A binder for this site had to cover greasy side chains on a helix and neighbouring strands while accommodating the charged groups among them. The target was an archaeal HicB family antitoxin from a type II toxin-antitoxin system, and the binder an antibody Fv. All structures and changes in binding were computed, and none was checked by experiment.

Target sequence: MVRCIYAYTVEKLYDNYIVYFPDVNGCEAIIPSKFDILGVASTILGDHLSYLLKSNTQIPNPKYKPRPKTLDNIVDITFD

Starting binder: VH: QVQLQQSGAELAKPGASVNLSCKASGYNFFTYMLHWVKQRPGQGLEWIGYILPILGEISYNQQFKDKATLTADKSSSTAYMQLSRLTYEDSSVYYCARLEIIREHRSAVIDVWGTGTTVTVSS VL: DVLMTQIPLSLPVSLGDQASISCRSSQNLLDSDGDNELEWYLQKPGQSPKLLIYKASKRASGVPDRFSGSGSGTDFTLKISRVEAEDLGVYYCFQGLYLPPTFGSGTKLEIK

Folding the sequences together gives this model.
């Protein structure tokens, strides 16, 4: 059981958000703006970490910190 | 490398259904929008729809909503499109395609295309 | 639906010629951020389409600088400064700003 806190960045692209996790290589998504981004970011991260584990890729150490006054935020996630 | 490998050519009779597959490799398939595009012989391209598997989000071009059904299977990293009640107008090459994200320009573009599947509807 | 009109439908050229392809959209493609959401694709014979230009004027990775895109709003142009054999095929403009996303009818660049 592992608990990690990963930051994500958000860029708006008209009716979508581009969500990107700087510390988690290949963890990015384009999400329709009708979805709540905090919940979707957690779902994306959880799925992608599971994908990395199935390919025997090491779980990355979180290093990136959210920039103040941006849509950057964190996901606090626990996984086996 | 990111690849989209599509199923082989289909020969079907009018009124039948076919199921086209698009197998993804080299990236996490489940978190990306996957688009489907029709190309009639010697003619242009028509957007059919997309699926975003992780959210169960599906969007159809109105012209195709009674023709195409999009699904995805996480365990096999494979997306599917079923074409139903086939007519001669459905004879085409069908592509799956993934968005590429260009973060430095805040862009999402269709840059990864599948190999294409030819469907021929013939008596 | 947004209609994407391309002119010409066929463009015969000699190698080394300049080529110019027009695309007109029935709706304004300038988004709320001030970007023109227009893409150009090339489909070479027997191949899948390949992205050339996005946001009207930005070249995709690996695209030679002889390709340039311009225009704004509803009127867009793709130019090829010196046509090479590898440039032959069908060119499509594309908009994804409005649902459904739509392609132009295509311009076939072919040898005279």
């Amino acid at each position: 059981m592992v608990r990690c806190i990963y930051a994500y960045t958000v860029e708006k692209l008209y009716d979508n958000y581009i969500v990107y996790f700087p510390d988690v290589n290949g963890c990015e998504a384009i999400i329709p703006s009708k979805f709540d981004i905090l919940g979707v970011a957690s779902t994306i991260l959880g799925d992608h970490l599971s994908y990395l584990l199935k390919s025997n890729t090491q779980i990355p150490n979180p290093k990136y910190k959210p920039r103040p006054k941006t849509l950057d935020n964190i996901v606090d996630i626990t996984f086996d | 490398q990111v690849q989209l490998q599509q199923s082989g050519a289909e020969l079907a009779k009018p009124g039948a259904s076919v199921n086209l597959s698009c197998k993804a490799s080299g990236y996490n398939f489940f978190t990306y929008m996957l688009h489907w595009v029709k190309q009639r012989p010697g003619q242009g391209l028509e957007w059919i729809g997309y699926i975003l598997p992780i959210l169960g989000e599906i969007s159809y071009n109105q012209q195709f909503k009674d023709k195409a059904t999009l699904t995805a299977d996480k365990s096999s990293s494979t997306a599917y499109m079923q074409l139903s009640r086939l007519t001669y107008e459905d004879s085409s090459v069908y592509y799956c395609a993934r968005l590429e994200i260009i973060r430095e320009h805040r862009s999402a573009v269709i840059d990864v295309w599948g190999t294409g599947t030819t469907v021929t509807v013939s008596s | 639906d947004v209609l994407m009109t391309q002119i010409p439908l066929s463009l015969p050229v000699s190698l080394g010629d300049q080529a110019s392809i027009s695309c007109r959209s029935s709706q304004n493609l300038l988004d709320s951020d001030g970007d023109n959401e227009l893409e150009w694709y090339l489909q070479k014979p027997g191949q899948s389409p390949k992205l050339l230009i996005y946001k009207a004027s930005k070249r995709a990775s690996g695209v030679p600088d002889r390709f340039s895109g311009s225009g704004s709003g509803t009127d867009f142009t793709l130019k090829i400064s010196r046509v090479e054999a590898e440039d032959l095929g069908v060119y499509y403009c594309f908009q994804g700003l409005y649902l459904p996303p739509t392609f132009g009818s295509g311009t076939k660049l072919e040898i005279k």

H: and L: mark the binder's heavy and light chains, and unprefixed residues belong to the target. Numbering runs sequentially along each chain. The baseline was the best design so far.

## Trial 1

H:p.Tyr32His replaced a CDR-H1 tyrosine that hydrogen-bonded to Glu28 and lay against it. Predicted affinity stayed about where it was, and the baseline stood. Histidine only grazed Gly26 and Glu28, while H:Thr31 gained contact with Asp47, perhaps offsetting the loss.

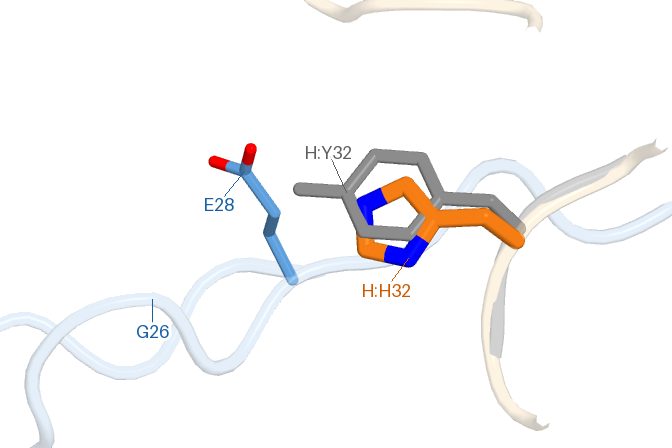
H:p.Tyr32His near Gly26 and Glu28, with the old side chain gray, the new one orange and target residues blue. Dashes in these pictures mark polar contacts in a single prediction; the description keeps to bonds found in a majority of the models.

## Trial 2

L:p.Tyr98His changed a CDR-L3 residue with no stable hold on the target. The swap helped predicted binding and entered the baseline. Histidine made no lasting contact either, so the contacts left the gain unexplained.

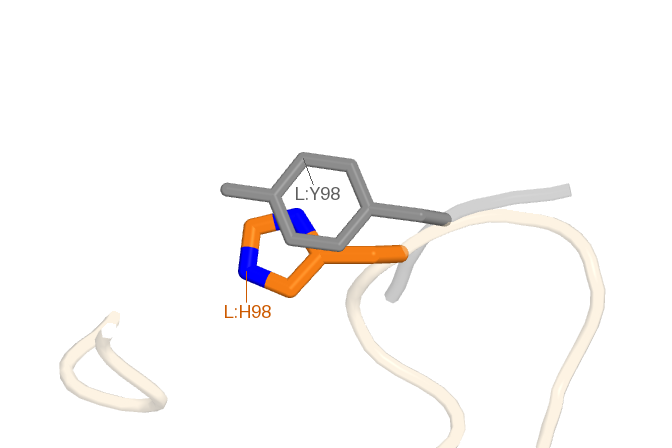
L:p.Tyr98His, with no target residue near enough to draw.

## Trial 3

H:p.Glu57Tyr replaced a CDR-H2 glutamate that formed a salt bridge with Lys34 and rested on Phe35. The baseline remained the better predicted binder. Tyrosine lay against Pro32, Lys34 and Phe35, but in this background its packing apparently did not repay the lost charge pair.

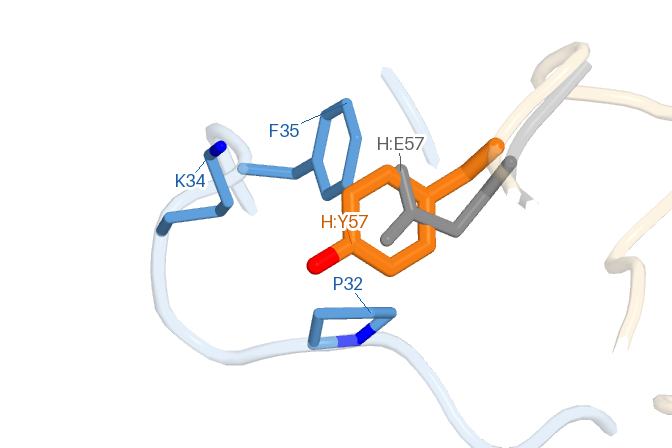
H:p.Glu57Tyr beside Pro32, Lys34 and Phe35.

## Trial 4

H:p.Ile54His altered a CDR-H2 residue seated on Thr43, Ile44 and Asp47 of the helix. Predicted affinity fell sharply, and the swap was dropped. The complex could not be modelled with confidence, leaving no new contacts to read. A flat, polar ring probably suited this seat less than a branched hydrocarbon.

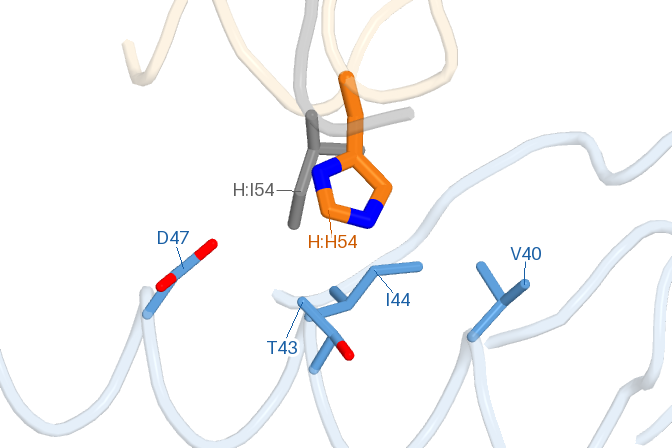
H:p.Ile54His with Val40, Thr43, Ile44 and Asp47.

## Trial 5

H:p.Ser107Asn changed a CDR-H3 serine that brushed Leu13 and Ile18. The swap hurt modelled binding and was discarded. Asparagine brushed the same pair, and H:Arg103 lost a hydrogen bond to Tyr20. A larger polar group may have sat poorly beside these nonpolar residues.

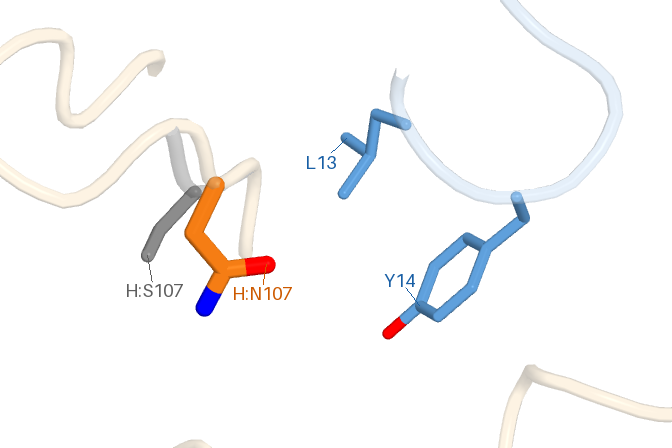
H:p.Ser107Asn near Leu13 and Tyr14.

## Trial 6

H:p.Ser107Thr revisited that serine at the edge of Leu13 and Ile18. The variant was predicted to outperform the baseline and replaced it. Threonine lightly touched both residues and also Tyr14. Its added methyl group may have suited the greasy surroundings or steadied the loop, while preserving the hydroxyl.

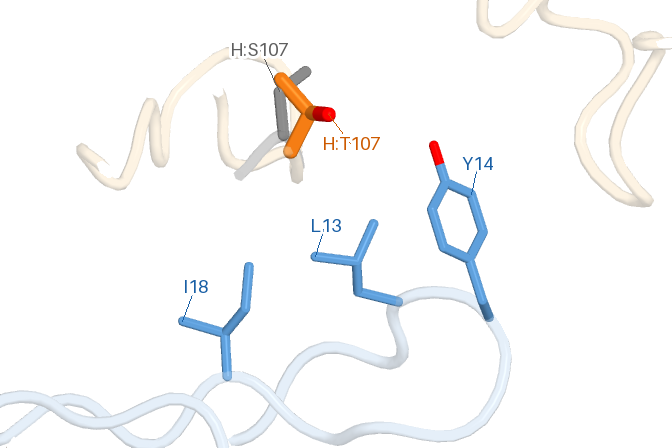
H:p.Ser107Thr with Leu13, Tyr14 and Ile18.

## Trial 7

H:p.Thr31Ile + L:p.Asp33Tyr replaced a CDR-H1 threonine resting on Asp47 and a CDR-L1 aspartate without a persistent contact. Predicted affinity rose, and both swaps were carried forward. H:Ile31 spread across Ile44, Asp47 and His48, whereas L:Tyr33 just reached Lys12. Broader coverage of the helix was a plausible cause, but this trial could not separate the two swaps.

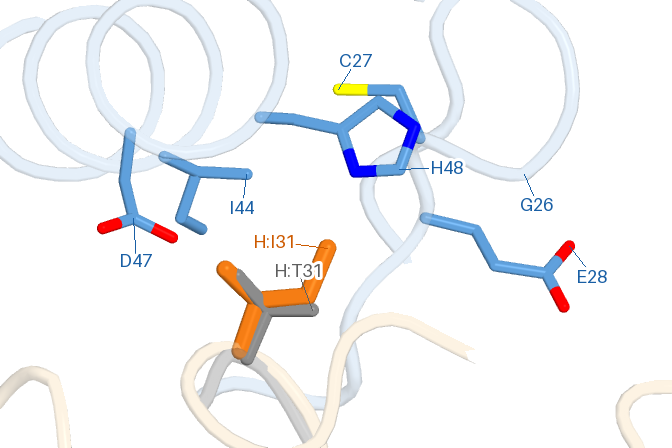
H:p.Thr31Ile among Gly26, Cys27, Glu28, Ile44, Asp47 and His48.

## Trial 8

H:p.Glu57Tyr was tried on the updated baseline, where the glutamate touched Pro32 and Phe35 and paired with Lys34. The swap was roughly neutral for predicted binding and was not kept. Tyrosine again covered all three, while H:Leu55 lost contact with the target's Ile31. The salt bridge seemed replaceable here, though the contacts did not explain the difference from trial 3.

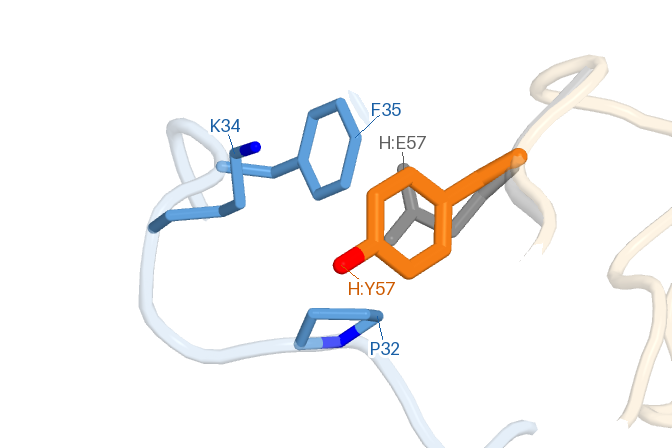
H:p.Glu57Tyr next to Pro32, Lys34 and Phe35.

## Trial 9

H:p.Ile31Ser removed the isoleucine lying across Ile44, Asp47 and His48. The baseline was by far the better predicted binder and stayed. Serine merely skimmed Glu28, Ala29 and Asp47, and the backbone hydrogen bond from H:Tyr27 to Tyr51 disappeared. Nonpolar bulk at this position probably anchored CDR-H1 on the helix.

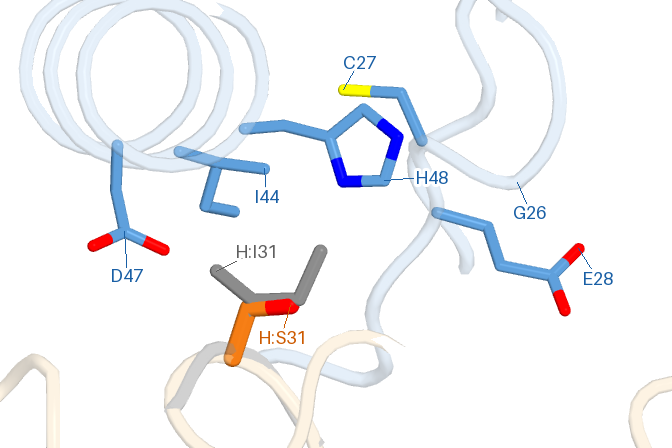
H:p.Ile31Ser among Gly26, Cys27, Glu28, Ile44, Asp47 and His48.

## Trial 10

H:p.Glu57Tyr + L:p.Gly96His changed the glutamate contacting Pro32, Lys34 and Phe35, and a CDR-L3 glycine that grazed Tyr14. Computed affinity hardly moved, and neither swap was retained. H:Tyr57 behaved as in trial 8, with H:Leu55 again leaving the target's Ile31. L:His96 settled against Tyr14, a contact that apparently added little.

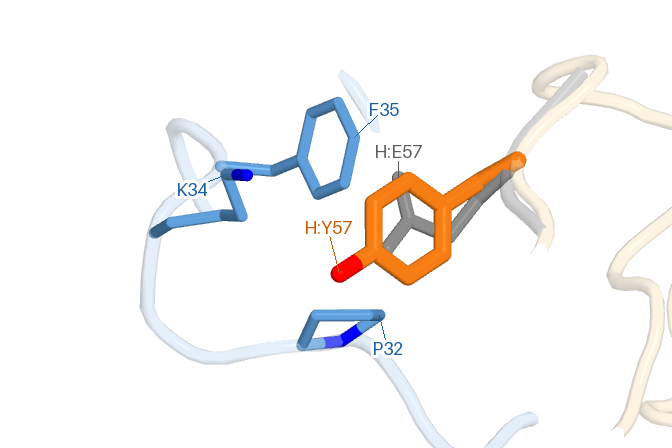
H:p.Glu57Tyr against Pro32, Lys34 and Phe35.

## Trial 11

L:p.Ser32Asp changed a CDR-L1 serine that held no regular contact. The swap was essentially neutral for modelled binding and was set aside. Aspartate came just within reach of Lys12 without forming a salt bridge, probably too loose an encounter to matter.

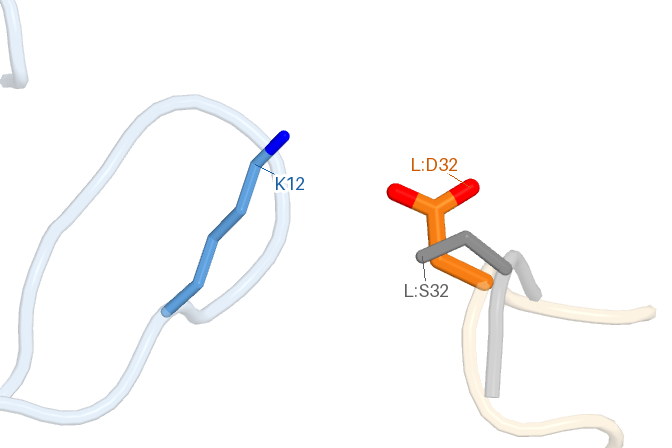
L:p.Ser32Asp near Lys12.

## Trial 12

L:p.Glu37Gln replaced a CDR-L1 glutamate that hydrogen-bonded to Tyr14 and pressed against it. The variant roughly matched the baseline in predicted binding and was not adopted. Glutamine preserved both interactions, suggesting that the charge was dispensable.

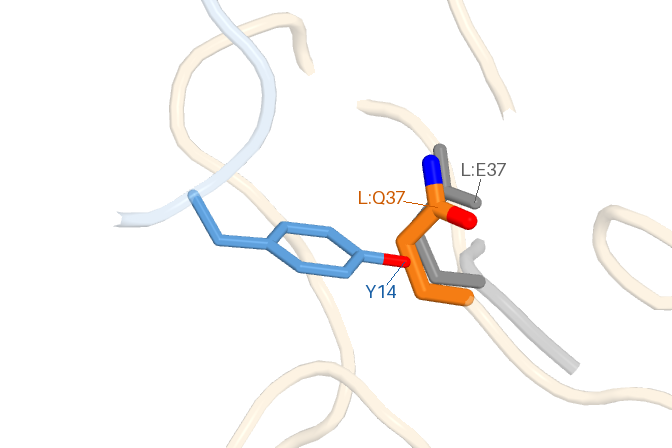
L:p.Glu37Gln beside Tyr14.

## Trial 13

H:p.Met33His + H:p.Arg106His replaced a CDR-H1 methionine lying on Ile30 and Pro32, and a CDR-H3 arginine lying on Glu11. Predicted affinity fell, and both were dropped. H:His33 touched only Ile30, and H:Ile31 lost Asp47. H:His106 stayed against Glu11 and hydrogen-bonded to it, while L:Tyr33 gained a hydrogen bond to the Lys12 backbone. Lost packing may have outweighed the new bonds, though neither swap could be blamed alone.

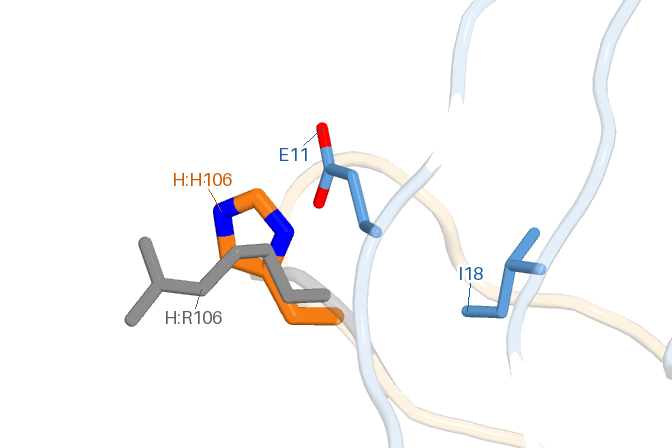
H:p.Arg106His with Glu11 and Ile18.

## Trial 14

H:p.Leu55Ile + L:p.Tyr33Asn changed a CDR-H2 leucine contacting the target's Ile31, Phe35 and Val40, and the tyrosine skimming Lys12. The pair was about neutral for predicted binding and was not kept. H:Ile55 retained Phe35 and Val40, L:Asn33 had no steady partner, and H:Arg103 lost its hydrogen bond to Tyr20. The missing contacts seemed minor, unless the swaps offset each other.

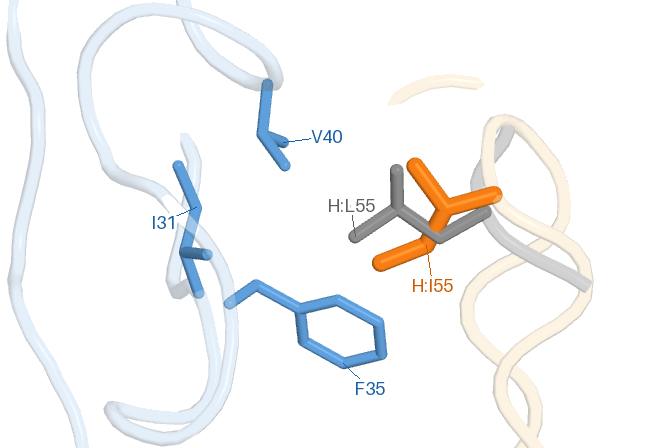
H:p.Leu55Ile with the target's Ile31, Phe35 and Val40.

## Trial 15

H:p.Phe30Trp enlarged a CDR-H1 ring that rested on Asp47. The baseline was about equalled in predicted binding and stayed in place. Tryptophan likewise rested only on Asp47, so its extra surface apparently found little use.

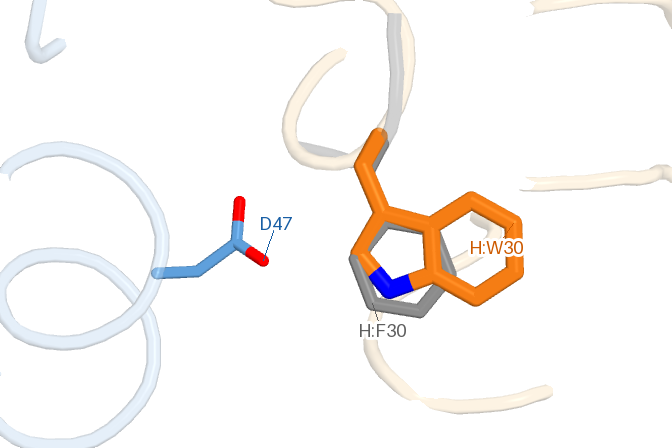
H:p.Phe30Trp beside Asp47.

## What the target wanted

The best design was the one from trial 7, carrying H:p.Thr31Ile + H:p.Ser107Thr + L:p.Asp33Tyr + L:p.Tyr98His. It was predicted to bind far better than the start, with a confidently modelled interface.

Final binder: VH: QVQLQQSGAELAKPGASVNLSCKASGYNFFIYMLHWVKQRPGQGLEWIGYILPILGEISYNQQFKDKATLTADKSSSTAYMQLSRLTYEDSSVYYCARLEIIREHRTAVIDVWGTGTTVTVSS VL: DVLMTQIPLSLPVSLGDQASISCRSSQNLLDSYGDNELEWYLQKPGQSPKLLIYKASKRASGVPDRFSGSGSGTDFTLKISRVEAEDLGVYYCFQGLHLPPTFGSGTKLEIK

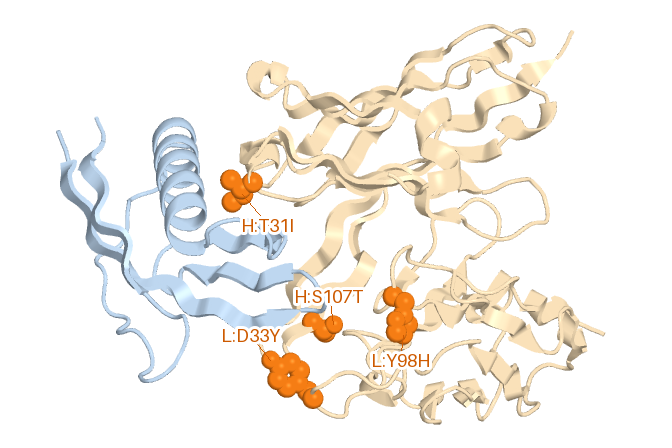
The final complex, with the target pale blue, the binder pale orange and side chains that differ from the start as orange spheres.

The predictions favored branched nonpolar side chains on the helix around Ile44 and Asp47, supplied by H:Ile31 and H:Ile54. Packing continued through H:Leu55 on Phe35 and Val40, and H:Met33, H:Leu99 and H:Ile101 around Ile30. Polar contacts bordered it, including H:Asn28 with Asp47 and His48, H:Lys74 with Asp47, and H:Arg103 with Tyr20 and Glu28, though these three positions were never varied.

Threonine was preferred at H:107 and, for unclear reasons, histidine at L:98. Glutamate at H:57, facing Lys34, was never bettered by tyrosine, while either glutamate or glutamine at L:37 served Tyr14. Extra bulk at H:30 or L:96 brought no evident gain. The predictions argued against asparagine at H:107, paired histidines at H:33 and H:106, and above all serine at H:31 or histidine at H:54.